User: The target is UPF0235 protein E6G03_13695, from Actinomycetota: MDAVSTRLRLRVSPGANRGGVVGRYGQAWKVRVAAPPEGGRANDAVVRLLAETLAVPRDAVRIVSGQGARDKIVELTGIDETQTERRLSSAVRKEQVS

The starting antibody Fv is: VH: QVQLQESGPGLVKPSETLSLTCTVSGFSVSSYDWHWVRQAPGKGLEWLGVITSNGLTDYNTPFTSRLTISVDTSKNQFSLKLSSVTAADTAVYYCAREDDDYFDHWGQGTLVTVSS VL: EIVLTQSPDFQSVTPKEKVTITCRASQSVLDFLHWYQQKPDQSPKLLIKHASTLHSGIPSRFSGSGSGTDFTLTINSLEAEDAATYYCQQHVTALITFGQGTKLEIK

What does the site look like?

Reply: All structures and binding outcomes here are computed, not measured. HC and LC mark the antibody's heavy and light chains, each numbered sequentially; residues without either label are the target's.

The site is a largely basic surface of strands and loops. HC Asp33 and HC Glu98 form salt bridges with Arg11, HC Asp99 with Arg70, HC Asp101 with Lys30, and LC Asp31 with Arg32. The light chain also covers Val22 and Tyr25.

User: Is HC D101G a favourable change?

Reply: No, it is predicted to be strongly unfavourable. In CDR-H3, HC Asp101 hydrogen-bonds to Ser13 besides pairing with Lys30. Glycine has no side chain for either job, and the variant cannot be placed reliably on the target.

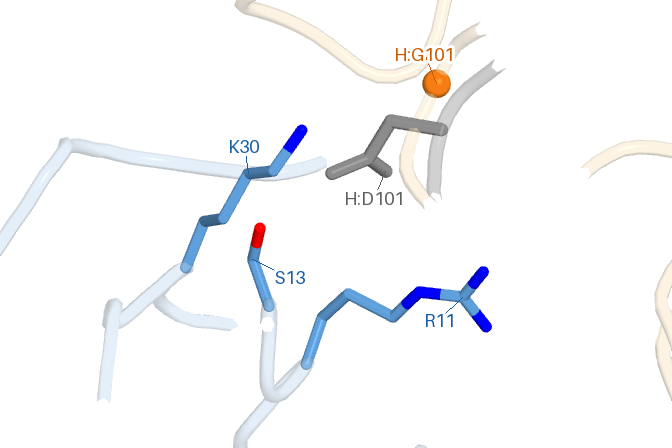
HC D101G, with the old side chain gray, the new residue orange, and target Arg11, Ser13 and Lys30 blue. Each close-up shows one of several predicted models, with close polar atoms joined by dashes; the text goes by what most predictions agree on, which may be fewer bonds.

User: I need a binder at least as good as the parent. Does HC L56W clear that bar?

Reply: Yes, it is predicted to surpass it, and becomes the parent. HC Leu56, in CDR-H2, only grazes Asp71, whereas tryptophan lies against Arg9, Asp71 and Ile73. Its broad ring probably covers surface that leucine cannot reach.

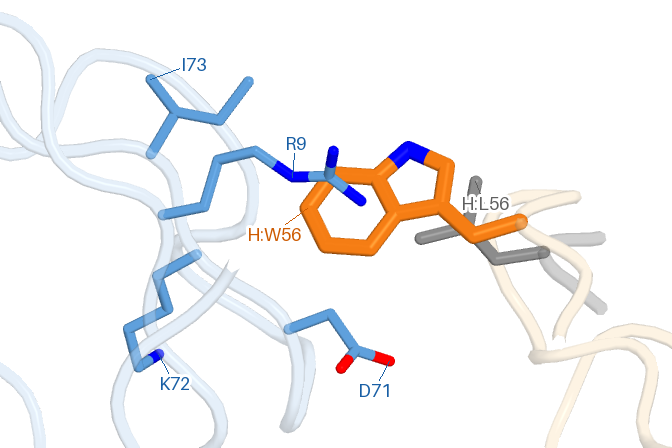
HC L56W beside target Arg9, Asp71, Lys72 and Ile73.

User: After HC W56Y, does the antibody bind more or less avidly?

Reply: Apparently neither; predicted binding is about the same. Tyrosine keeps the Arg9 and Asp71 contacts but loses Ile73, suggesting that a smaller aromatic ring suffices. The parent keeps tryptophan.

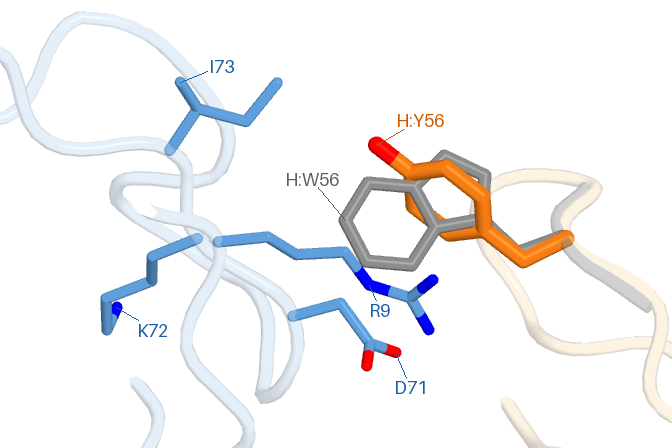
HC W56Y beside target Arg9, Asp71, Lys72 and Ile73.

User: LC H91I: good idea or bad idea for binding?

Reply: Bad idea; predicted binding drops sharply. At this CDR-L3 position, isoleucine still rests against Tyr25 and keeps the backbone hydrogen bond to Lys30, but loses histidine's hydrogen bond to Tyr25. Elsewhere, HC Asp100 loses a hydrogen bond to Ser13, while HC Asn54 gains packing against Asp71. The position may need a polar side chain.

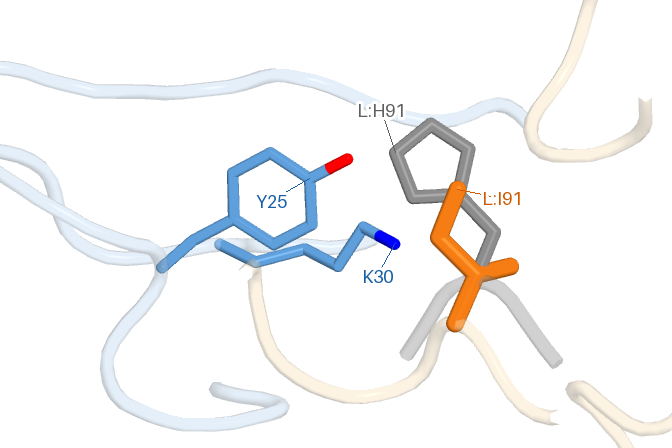
LC H91I with target Tyr25 and Lys30.

User: LC S28R would impair recognition of the target. True?

Reply: Not true; modelled recognition stays steady, and the parent stands. LC Ser28, in CDR-L1, hardly reaches Gln96, while arginine hydrogen-bonds to that helix residue's backbone. A peripheral bond may not repay the cost of immobilising a flexible side chain.

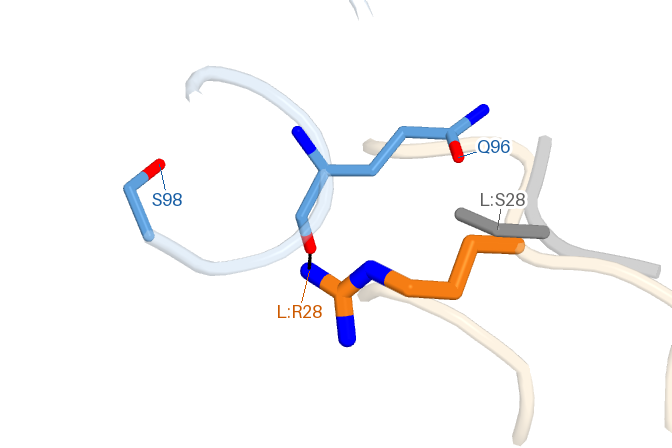
LC S28R with target Gln96 and Ser98.

User: Is HC D100W + LC H50W + LC V92E + LC T93M favourable?

Reply: No, the prediction is highly unfavourable, with no dependable binding arrangement. In the parent, HC Asp100 bonds to Ser13 and rests on Pro14. LC His50, in CDR-L2, skims Arg32, while LC Val92 and LC Thr93, in CDR-L3, lightly touch the area around Arg24 and Tyr25. Added bulk may crowd the interface, but no single change can be blamed.

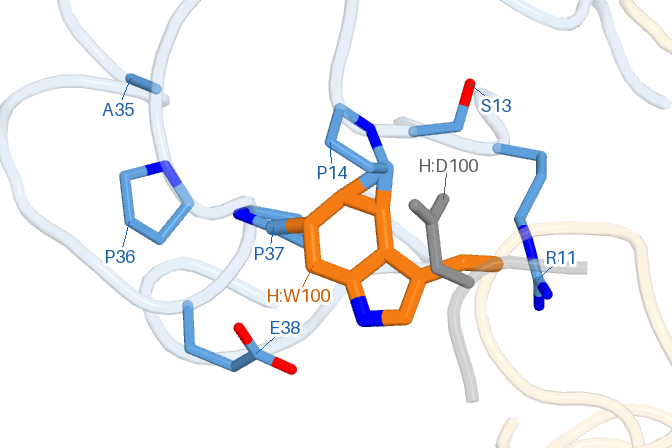
HC D100W with target residues including Arg11, Ser13 and Pro14.

User: Does HC W56Q at least match the parent?

Reply: No, its predicted binding falls short. Glutamine gives up tryptophan's packing against Arg9, Asp71 and Ile73, keeping only a faint touch on Asp71. The bond from HC Asp100 to Ser13 also disappears. This fits a preference for an aromatic face here.

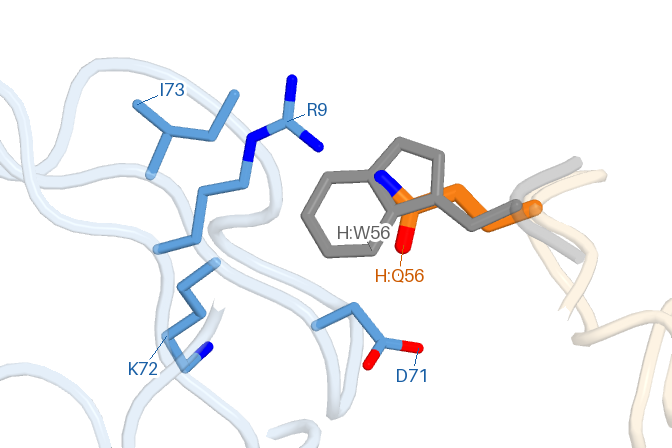
HC W56Q beside target Arg9, Asp71, Lys72 and Ile73.

User: With HC D33S + LC S28T + LC D31N + LC F32M, is binding more or less avid?

Reply: Much less avid, the predictions suggest. HC Ser33, in CDR-H1, trades the Arg11 salt bridge for a hydrogen bond to Asp71, against which HC Thr52 now packs. In CDR-L1, LC Thr28 loses a marginal Gln96 contact, and LC Asn31 reduces the Arg32 salt bridge to a hydrogen bond. LC Met32 keeps phenylalanine's contacts with Val22, Lys30 and Arg32, but not Ser13. These losses may add up, though their shares are unknown.

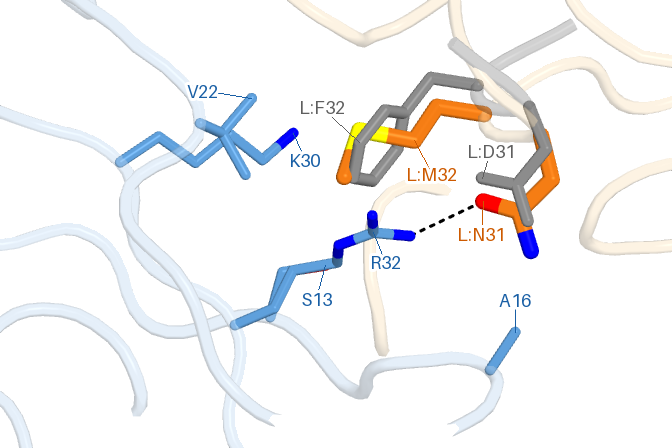
LC F32M + LC D31N with target Ser13, Val22, Lys30 and Arg32.

User: HC T52A + HC E98M + HC D100P + LC H91D: good idea or bad?

Reply: Good idea; predicted affinity rises, and this variant becomes the parent. HC Ala52, in CDR-H2, only brushes Asp71, as threonine does. HC Met98, in CDR-H3, gives up the Arg11 salt bridge. HC Pro100 loses the Ser13 bond but keeps Pro14, adding packing against Arg70 and a backbone hydrogen bond to Arg11. LC Asp91 exchanges the Tyr25 contacts for a salt bridge to Lys30, retaining its backbone bond there. HC Trp56 also slips off Asp71.

Proline may stiffen CDR-H3, and aspartate complements lysine's charge, but the gain belongs to the changes as a set.

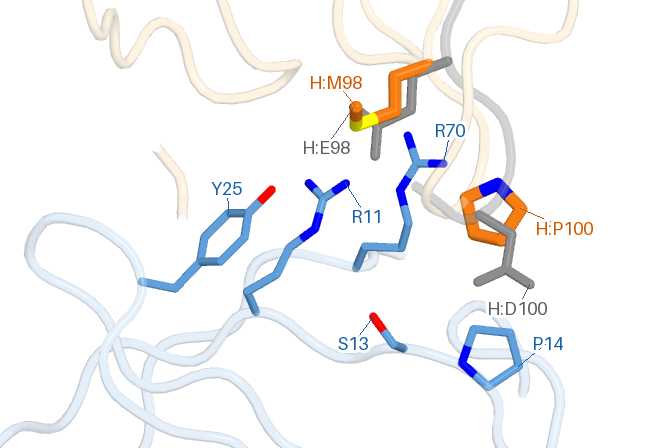
HC D100P + HC E98M with target Arg11, Pro14, Tyr25 and Arg70.

User: HC D101S would impair recognition. True?

Reply: True, and severely, by prediction. Serine is short and uncharged, so aspartate's hydrogen bond to Ser13 and salt bridge to Lys30 dwindle to glancing contacts. Polarity alone seems insufficient.

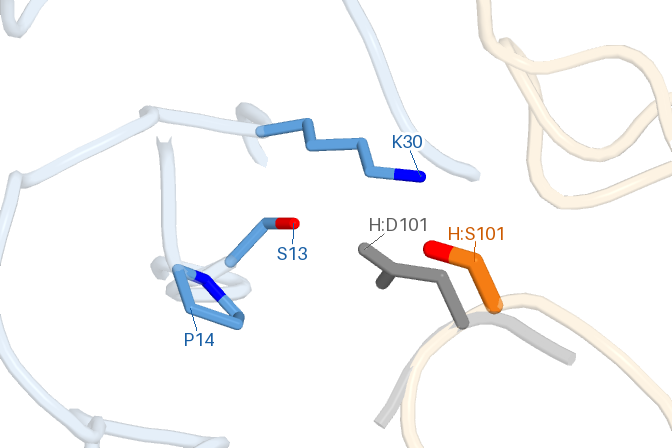
HC D101S with target Ser13, Pro14 and Lys30.

User: Would LC D91W be favourable for binding?

Reply: No, it is computed to be very unfavourable. Tryptophan cannot replace aspartate's salt bridge to Lys30, and its ring may be too large for the space. No trustworthy bound structure emerges to confirm that explanation.

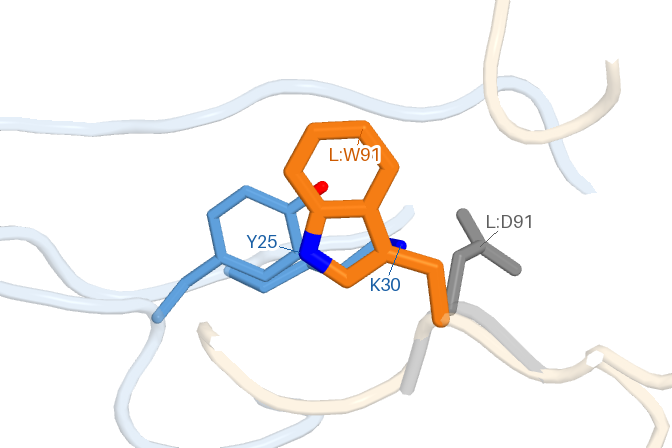
LC D91W laid onto the parent's pose, with target Tyr25 and Lys30.

User: Is LC F32H at least as good as the parent?

Reply: No, it is expected to fall short. LC Phe32 spans Ser13, Val22, Lys30 and Arg32, while histidine retains only Arg32. New packing by LC Ser28 on Gln96, and by LC Leu30 on Val22 and Glu95, does not compensate. The more hydrophobic ring probably better suits valine and the long carbon stems of the basic residues.

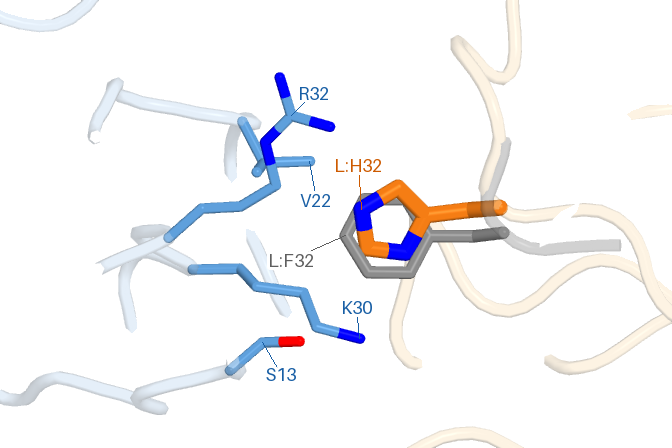
LC F32H with target Ser13, Val22, Lys30 and Arg32.

User: After HC D33S alone, does the antibody bind more or less avidly?

Reply: More avidly, according to the prediction, so this becomes the parent. HC Asp33 by now forms salt bridges with both Arg11 and Arg70, but sits near the negatively charged Asp71. Serine only grazes Arg11 and Asp71. Relief from repulsion, or from burying a charge, may outweigh the lost bridges. Its earlier appearance involved other changes and a different parent, so said little about serine itself.

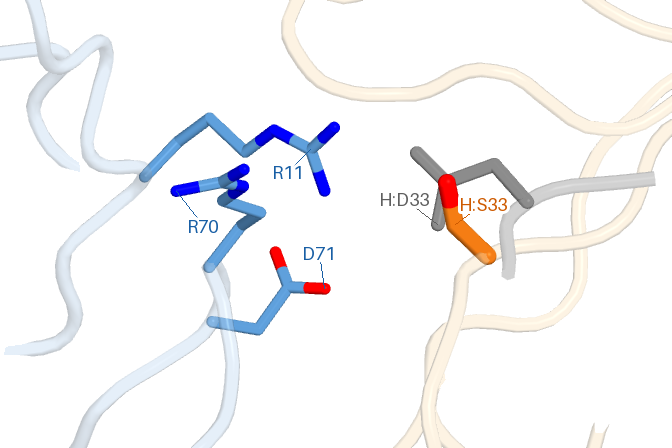
HC D33S with target Arg11, Arg70 and Asp71.

User: Is HC D101L a good or bad idea?

Reply: Bad idea; computed binding falls steeply, and the variant's placement is uncertain. Leucine branches like aspartate, but offers neither a hydrogen bond for Ser13 nor a charge for Lys30. As with glycine and serine, the missing carboxylate is the likely cause.

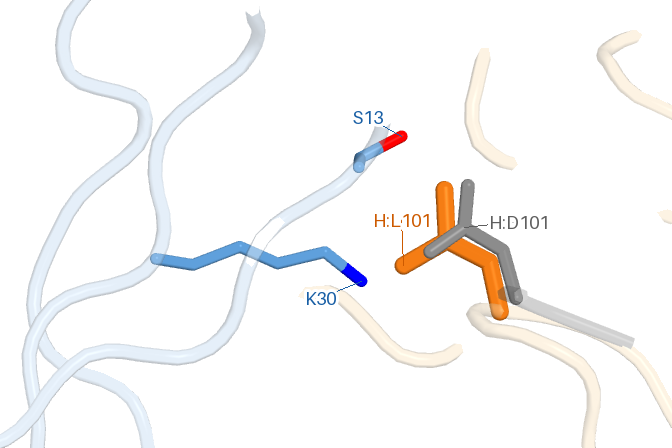
HC D101L laid onto the parent's pose, with target Ser13 and Lys30.

User: On the current parent, HC W56Q would impair recognition. True?

Reply: True; predicted recognition suffers greatly. Tryptophan lies against Arg9 and Ile73. Glutamine hydrogen-bonds to and packs against Arg9 and Gln27, but leaves Ile73. New polar contacts apparently cannot replace an aromatic surface.

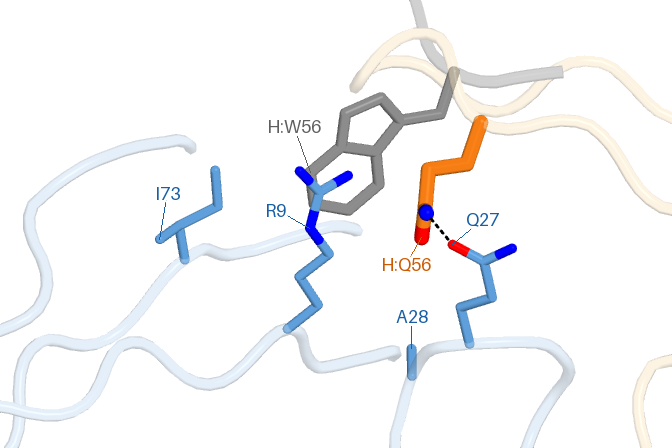
HC W56Q with target Arg9, Gln27, Ala28 and Ile73.

User: Which design is best overall?

Reply: It carries HC D33S + HC T52A + HC L56W + HC E98M + HC D100P + LC H91D. It is predicted to bind far better than the start, with a confidently modelled interface.

Its sequence is: VH: QVQLQESGPGLVKPSETLSLTCTVSGFSVSSYSWHWVRQAPGKGLEWLGVIASNGWTDYNTPFTSRLTISVDTSKNQFSLKLSSVTAADTAVYYCARMDPDYFDHWGQGTLVTVSS VL: EIVLTQSPDFQSVTPKEKVTITCRASQSVLDFLHWYQQKPDQSPKLLIKHASTLHSGIPSRFSGSGSGTDFTLTINSLEAEDAATYYCQQDVTALITFGQGTKLEIK

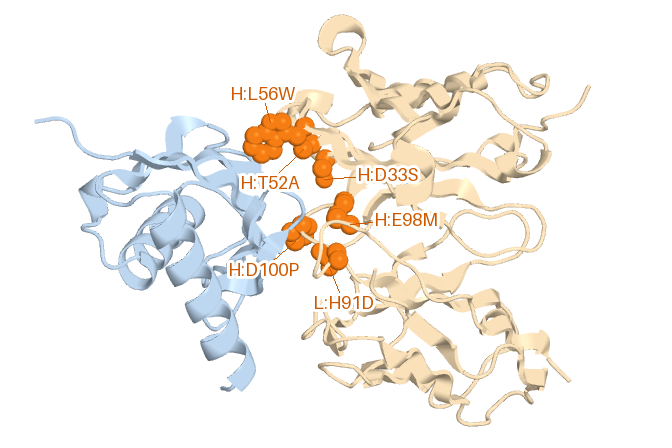
The final complex, with the target pale blue, the antibody pale orange, and side chains that differ from the start as orange spheres.

User: What does this target want from a binder?

Reply: The predictions favour precisely placed acids: HC Asp101 against Ser13 and Lys30, and LC Asp91 also against Lys30. HC Asp99 and LC Asp31 pair with Arg70 and Arg32, though neither is tested alone.

They also favour aromatic faces: tryptophan at HC 56 over Arg9 and Ile73, with tyrosine comparable on an earlier parent, and phenylalanine at LC 32 across Val22, Lys30 and Arg32. HC Pro100 on Pro14 and Arg70, and LC Ala94 on Tyr25, complete the packing, although their individual worth is unknown. At HC 33, near Asp71, small neutral serine is preferred to aspartate.

They argue against removing the HC 101 carboxylate, putting glutamine at HC 56 or histidine at LC 32, and placing bulky hydrophobic residues at LC 91. Even on this basic surface, an acid's value appears to depend on all its neighbours.